Side-chain replacements in a minibinder against bacterial thioredoxin

The target was bacterial thioredoxin: MTELLTKETFLEKVFNFEKNKEWTFEGDVPCIIDFYADWCGPCKAIAPVLEALSEEYGGKINIYKVDTEKEQELSAAFAIRSIPSMLFCPAEGQPQMAQGALPKEQLEKIIEDVLKVTK

The starting minibinder was: QTFEEFFDDVDRLANNPDLILEYRDEDVTIRASMFRNSEGKNFFFVYYQLADEKSIRIFESDSLRDAKRYIRNLYRKVERRRQ

Structure prediction before any mutation:
């Protein structure tokens, strides 16, 4: 259920920073973006948690992944200095960034509080 | 590091696509970076977060001058909030 983004699909589905100077969300459902790399142990630990959440929320949110080694422009745009980092994009309003491999319960609270979605 | 030292350092982005500069104090974190695409065009990004807010803001421009103006105006707003 999680989907890998490239720069091009990020522009289409999340935020077209080539058209807009400031944050404008392109999607119709809220999303989470997991910035990761294959060498990152904590990123691997959180991956199955994100897959479970994607299934449990049943399309009420989208969970995307960005490979920071392949998508250097996206990493620059969000000033990614450590991984994992997760961007929480509500349907309206500004996104929030969280750093580190958060426990599932904390991710669920952020989804409810920031993305305004319940299971 | 003072804000003015950070602000002067931002000029270094014009030729350093791997550089991420950060200014942080008790009220704000500001990061600035640049990406140069395969056609040689520059894209300057400003990321910031107010300390009392979890939300982040992202600004993009192909002009270093515009990015610096945005950073200066942002910092002025932060200073006014302290008072």
């Amino acid at each position: 259920m999680t989907e890998l983004l490239t720069k091009e699909t990020f522009l289409e589905k999340v935020f077209n920073f080539e058209k807009n100077k400031e944050w404008t969300f392109e999607g119709d459902v809220p999303c989470i973006i997991d910035f990761y790399a294959d060498w990152c142990g904590p990123c691997k630990a959180i991956a199955p948690v994100l897959e479970a959440l994607s299934e449990e929320y049943g399309g009420k949110i989208n969970i995307y992944k960005v490979d920071t080694e392949k998508e250097q422009e996206l990493s620059a745009a969000f000033a990614i200095r450590s991984i994992p980092s997760m961007l929480f994009c509500p349907a309206e309003g500004q996104p929030q960034m969280a750093q580190g491999a958060l426990p599932k319960e904390q991710l669920e609270k952020i989804i409810e509080d920031v993305l305004k979605v319940t299971k | 590091q003072t804000f003015e030292e950070f602000f002067d350092d931002v000029d270094r982005l014009a030729n350093n696509p791997d550089l991420i500069l950060e200014y942080r104090d008790e009220d704000v974190t500001i990061r600035a970076s640049m990406f140069r695409n395969s056609e040689g065009k520059n894209f300057f990004f400003v990321y910031y977060q107010l300390a009392d807010e979890k939300s982040i803001r992202i600004f993009e421009s192909d002009s270093l001058r515009d990015a610096k103006r945005y950073i200066r105006n942002l910092y002025r707003k932060v200073e006014r909030r302290r008072q």

All structures and binding outcomes described here were predicted from computed models of the complex, and none was measured.

The first candidate made the replacement Glu60→Val in strand 4 of the binder. What it produced was much tighter predicted binding. Glu60 had rested against the target's Phe17 and shared a backbone hydrogen bond with its Lys21. Valine kept both interactions and also reached the target's Phe15, while binder Phe35 gained contact with Phe17. A nonpolar, strand-favoring side chain probably suited these aromatic neighbors better than a carboxylate did. This candidate became the template, meaning the best design so far, on which the next was built and against which it was judged.

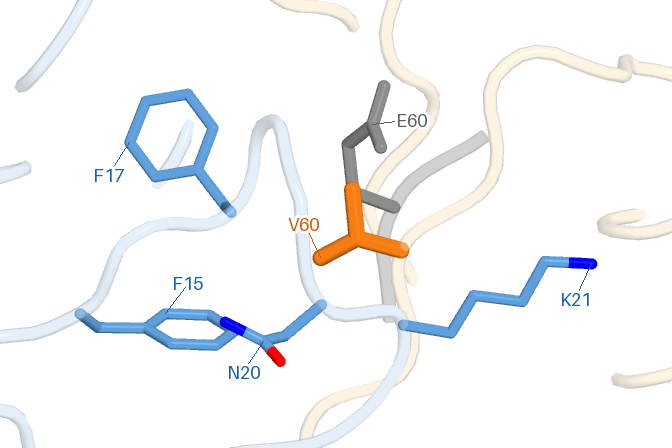
Glu60→Val, with the old side chain in gray, the new one in orange, and target residues Phe15, Phe17, Asn20 and Lys21 in blue. The close-ups each come from a single predicted structure, whose polar contacts are dashed; the text goes by what most predictions agree on, which may be fewer bonds.

With Phe45→Asn installed in strand 3, the design was predicted to be a superior binder. Phenylalanine had lain against the target's Phe17, Ala77 and Phe78. Asparagine gave up the aromatic contacts, stayed against Ala77, and formed hydrogen bonds to the target's backbone at Ala76 and Ala77. Satisfying backbone groups near the end of that helix may have made up for the lost ring. Asn45 was carried forward.

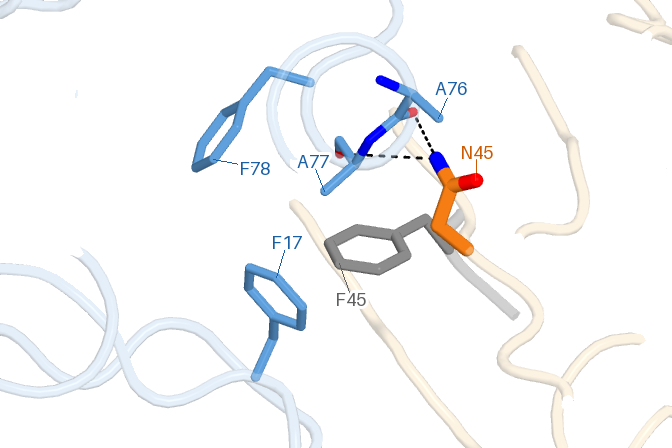
Phe45→Asn with target residues Phe17, Ala76, Ala77 and Phe78.

After Arg57→Glu in strand 4, predicted affinity stood far below the template's. Both side chains touched the target's Gln94, so the local contact did not explain the drop. Elsewhere, binder Ile56 gained the target's Met97, but binder Tyr47 lost Phe78 and Ala79, and binder Ile58 lost Phe15. The charge reversal may have unsettled the neighboring nonpolar contacts. Arg57 stayed.

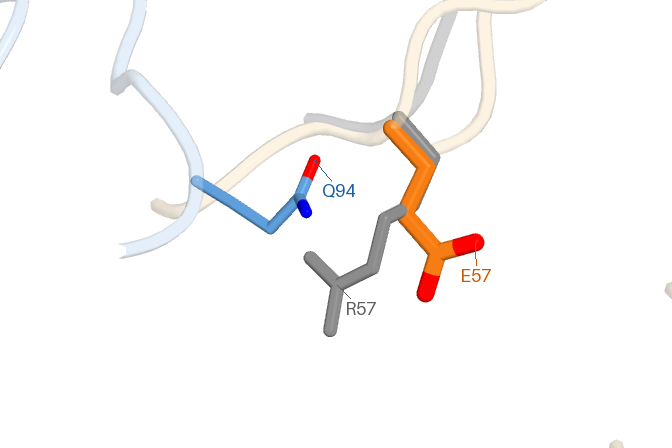
Arg57→Glu with target residue Gln94.

The combined change Phe35→Arg + Phe43→Val + Ile56→Tyr + Phe59→Gln greatly hurt predicted binding. In the template, Phe35 had touched the target's Phe17, Glu73, Ala76 and Ala77, Phe43 its Glu18, Ile56 its Pro95, and Phe59 its Lys21 and Glu22. The candidate docked differently. Arg35 and Val43 met the target's Gln72, Gln59 had no lasting partner, and Tyr56 lay against the target's Trp39, Cys40 and Ile83, with a backbone hydrogen bond to the last. Removing so much aromatic surface plausibly undermined the original fit, but no single replacement could be blamed, and none was kept.

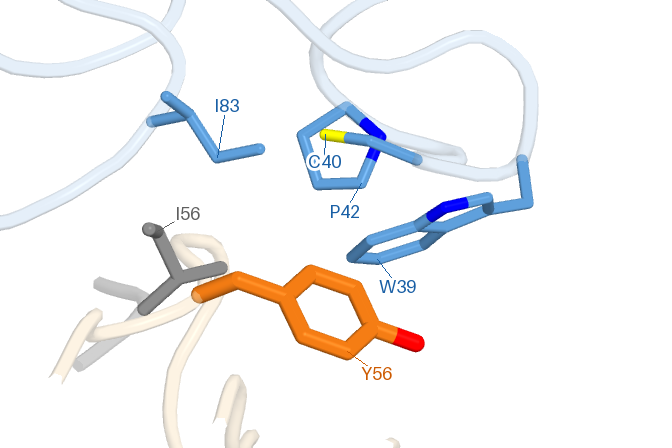
Ile56→Tyr with target residues Trp39, Cys40, Pro42 and Ile83, the old binder overlaid on the new pose.

What Lys54→Thr produced, in a binder loop, was much weaker modeled binding. Lysine had leaned on the target's Gln96, whereas threonine hydrogen-bonded to its Gln106 in a shifted pose. Binder Arg31 lost its hold on the target's Ala79, binder Asn37 traded a hydrogen bond with Glu18 for one with the Phe17 backbone, and binder Glu39 came near the like-charged Glu18. The new bonds apparently did not repay the wider disturbance, and the template kept Lys54.

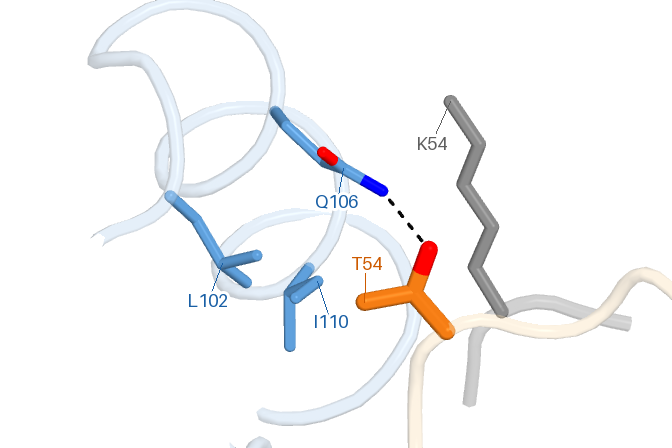
Lys54→Thr with target residues Leu102, Gln106 and Ile110, the old binder overlaid on the new pose.

With Asn45→Glu installed, the candidate proved a far inferior binder in the prediction. The hydrogen bonds to the target's backbone at Ala76 and Ala77 disappeared, and the binder adopted another pose, in which Glu45 bonded to the target's Gln72. An amide can donate hydrogen bonds to backbone carbonyls and a phenyl ring can cover nonpolar surface. A carboxylate does neither, which probably made it a poor occupant of this site. Asn45 remained.

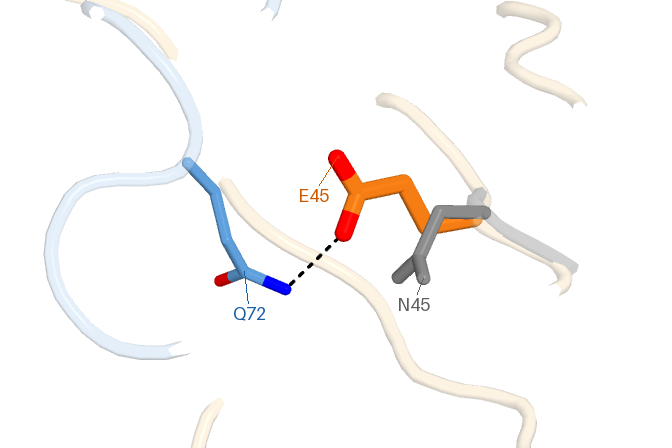
Asn45→Glu with target residue Gln72, the old binder overlaid on the new pose.

After Arg31→Phe in strand 2, computed affinity improved over the template. Arginine had hydrogen-bonded to the backbone of the target's Ala79, but had also held a positive charge close to its Arg81. Phenylalanine lost the bond while still touching both residues. Keeping a broad contact surface without the repulsion was the likely benefit. Phe31 joined Asn45 and Val60 in the template.

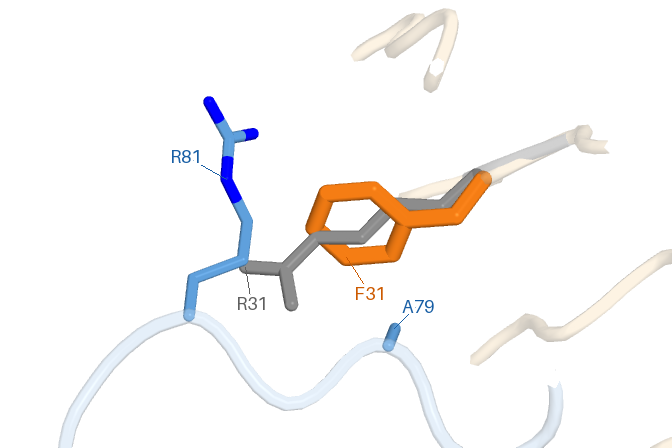
Arg31→Phe with target residues Ala79 and Arg81.

The Asp18→Leu change, in a binder loop, was roughly neutral for predicted binding. Aspartate had made no consistent contact, while leucine reached the target's Gln72 and Glu73. Binder Pro17, Ile20 and Arg36 also found partners, but binder Lys54 and Ile58 lost the target's Gln96 and Ala77, respectively. Gains and losses may have canceled, and the replacement was not adopted.

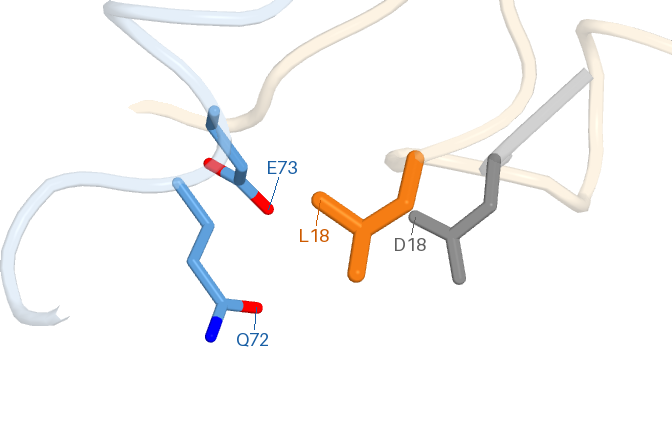
Asp18→Leu with target residues Gln72 and Glu73.

Asp66→Thr, in the binder's second helix, produced much weaker predicted binding. Aspartate had formed a salt bridge with the target's Lys21, which the uncharged threonine only grazed. No other contact changed, so the lost charge pair was the most likely cause. Asp66 was retained.

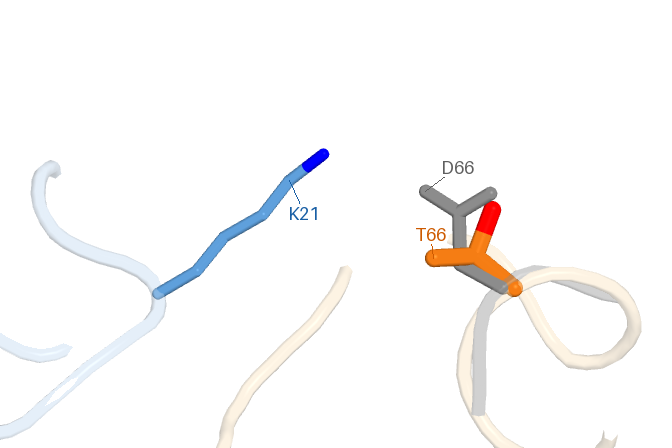
Asp66→Thr with target residue Lys21.

With Ser33→Lys + Phe43→Tyr + Ser55→Pro + Ile56→Leu installed, the design was expected to be a far inferior binder. In the template, Ser33 had brushed the target's Ala76, Phe43 had touched its Glu18, Ser55 had skimmed its loop from Gln94 to Gln96, and Ile56 had shared a backbone hydrogen bond with its Pro95. The candidate could not be placed reliably on the target, so there were no new contacts to explain the result. The whole set was dropped.

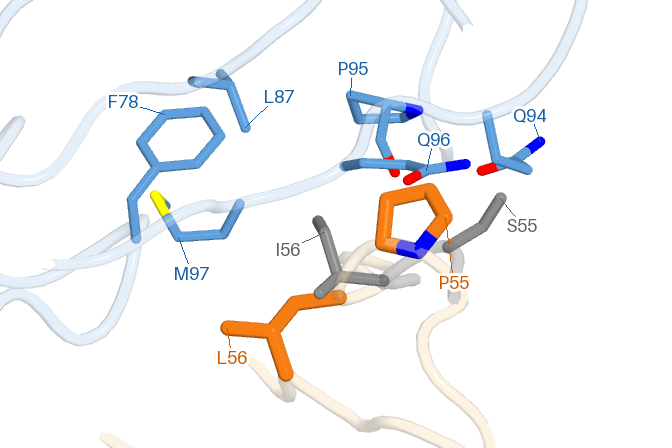
Ile56→Leu + Ser55→Pro with target residues Phe78, Leu87, Gln94, Pro95, Gln96 and Met97, the variant overlaid on the earlier design's pose.

After Ile56→Glu alone, predicted affinity fell far below the template's. This loop position kept its backbone hydrogen bond with the target's Pro95, and even added contact with Gln96 and Met97 and a hydrogen bond to the Met97 backbone, although binder Lys54 lost Gln96. The contacts alone did not account for so large a drop. One possibility was the cost of stripping water from a charge beside proline and methionine. Ile56 stayed.

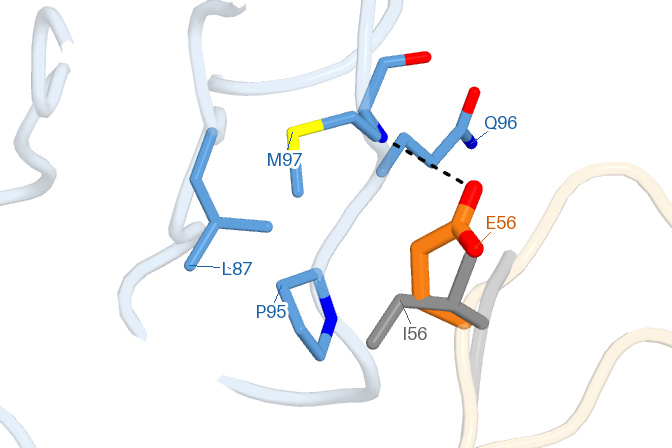
Ile56→Glu with target residues Leu87, Pro95, Gln96 and Met97.

The Phe35→Tyr + Asn37→Ser + Ser38→Asp + Tyr47→Ile change hurt modeled binding. Tyr35 preserved the ring's contacts with the target's Phe17 and Glu73, and position 37 remained marginal. Ser38 had only skimmed the target's Lys7, whereas Asp38 brought a negative charge near its Glu8 and Glu73. Ile47 kept the target's Phe78 but lost Ala79 and Met97, and binder Asn45 lost its bond to the Ala77 backbone. Repulsion was a plausible contributor, though it was not isolated. The template was unchanged.

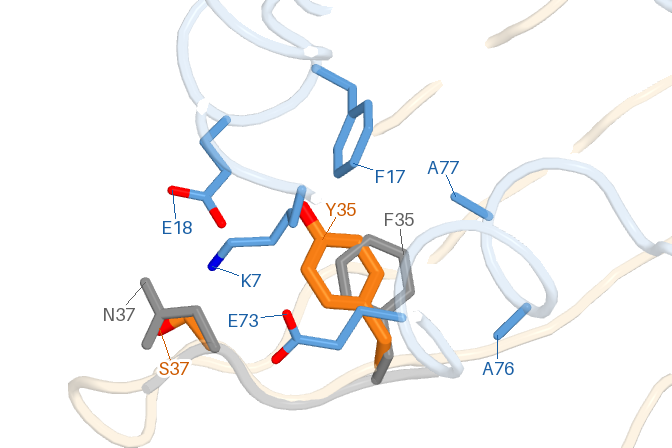
Phe35→Tyr + Asn37→Ser with target residues Lys7, Phe17, Glu18, Glu73, Ala76 and Ala77.

What Phe31→Asp produced was weaker predicted binding. Aspartate still touched the target's Ala79 and replaced the ring's contact with Arg81 by a salt bridge. Phenylalanine had now outranked both a positive and a negative residue here, suggesting that a broad, uncharged surface was worth more than charge pairing at this spot. Phe31 remained.

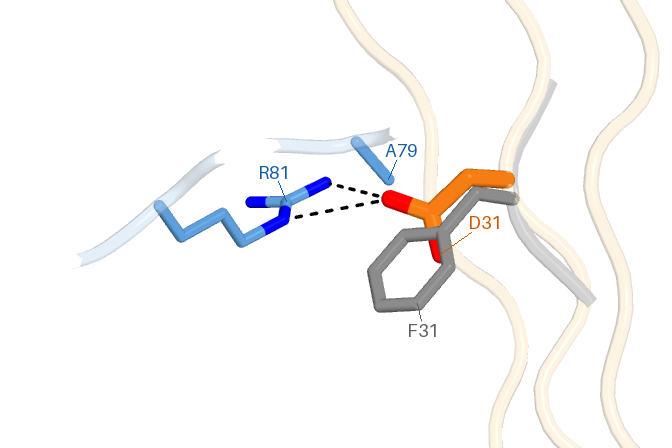
Phe31→Asp with target residues Ala79 and Arg81.

With Phe59→Arg installed in strand 4, the candidate was computed to be an inferior binder. Phenylalanine had rested against the target's Lys21. Arginine did so too and added a salt bridge to the target's Glu22, but it put like charges side by side at Lys21. That repulsion, along with losses such as the contact between binder Val60 and the target's Phe17, may have outweighed the gains. The replacement was not kept.

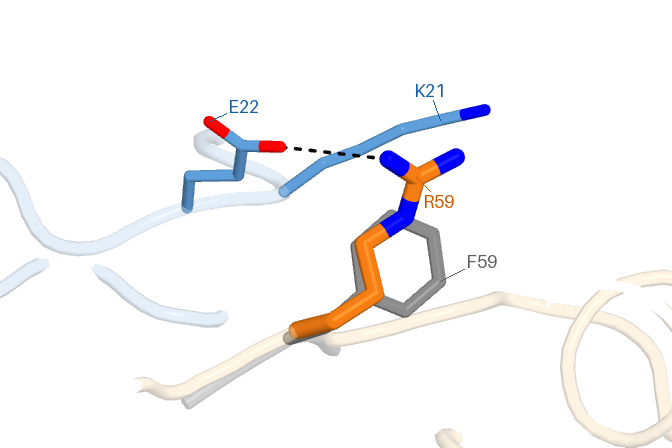
Phe59→Arg with target residues Lys21 and Glu22.

After Met34→Val + Asn45→Phe + Tyr47→Ile + Asp66→Glu, predicted affinity rose above the template's. Val34 in strand 2 lightly brushed the target's Glu73 and Ala77, where methionine had lacked a stable partner. The restored Phe45 gave up the hydrogen bond to the target's Ala77 backbone and lay against Phe17, Ala77 and Phe78. Ile47 in strand 3 again kept only Phe78, and Glu66 preserved the salt bridge to Lys21. Binder Ile20 also settled against the target's Ala76, Ala79 and Arg81, while binder Phe31, Lys54 and Ile58 lost Arg81, Gln96 and Phe15, respectively.

Phe45 had earlier ranked below asparagine, and Ile47 had appeared in a losing set, so their value may have depended on their neighbors. No single replacement could take the credit, and all were carried forward.

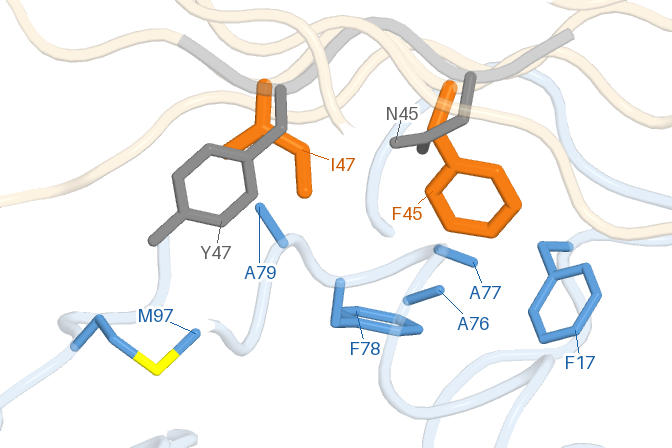
Tyr47→Ile + Asn45→Phe with target residues Phe17, Ala76, Ala77, Phe78, Ala79 and Met97.

The Phe59→Glu change was about neutral for predicted binding. Glutamate lost the ring's contact with the target's Lys21 and sat near the like-charged Glu22, while binder Val60 picked up contact with Lys21. The ring thus seemed dispensable, and a negative charge appeared easier to accommodate here than a positive one. The template kept Phe59.

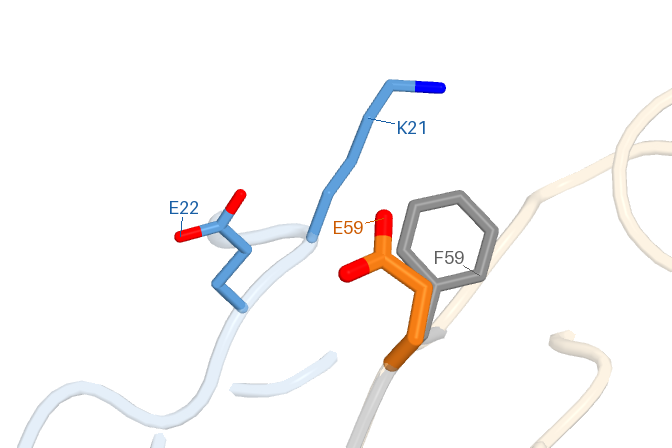
Phe59→Glu with target residues Lys21 and Glu22.

The best design overall was the fifteenth candidate, which was predicted to bind far better than the start and differed from it by Arg31→Phe + Met34→Val + Tyr47→Ile + Glu60→Val + Asp66→Glu. Its sequence was: QTFEEFFDDVDRLANNPDLILEYRDEDVTIFASVFRNSEGKNFFFVIYQLADEKSIRIFVSDSLREAKRYIRNLYRKVERRRQ

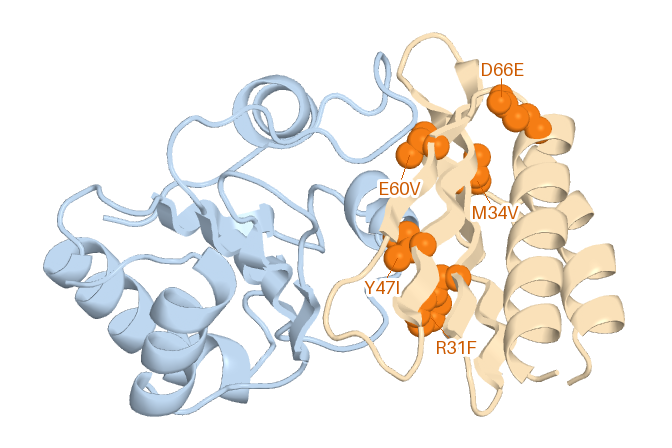
The whole final complex, with the target in pale blue, the binder in pale orange, and the side chains that differ from the start as orange spheres.

Taken together, the predictions favored a binder whose sheet presented a largely nonpolar face to the target's Phe15, Phe17, Ala77, Phe78 and Ala79. In the final model that face carried aromatic rings at binder positions 31, 35 and 45 and branched aliphatic side chains at 47, 58 and 60, with Ile20 alongside. Single replacements supported Val60 and Phe31 most directly, and position 45 accepted either a ring or a neutral hydrogen-bond donor. Backbone hydrogen bonds tied binder Ile56, Ile58 and Val60 to the target's Pro95, Trp23 and Lys21, respectively, and binder Glu22 paired with the target's Arg81. Around this face, the predictions favored an acidic residue at binder position 66 to meet the target's Lys21, and favored keeping Lys54, Ile56 and Arg57.

They disfavored glutamate at binder positions 45, 56, 57 and 60, either charge tried at 31, arginine at 59, and the loss of the acid at 66. Candidates that shifted the pose or docked differently fared much worse, and a new hydrogen bond or salt bridge was no guarantee of tighter predicted binding.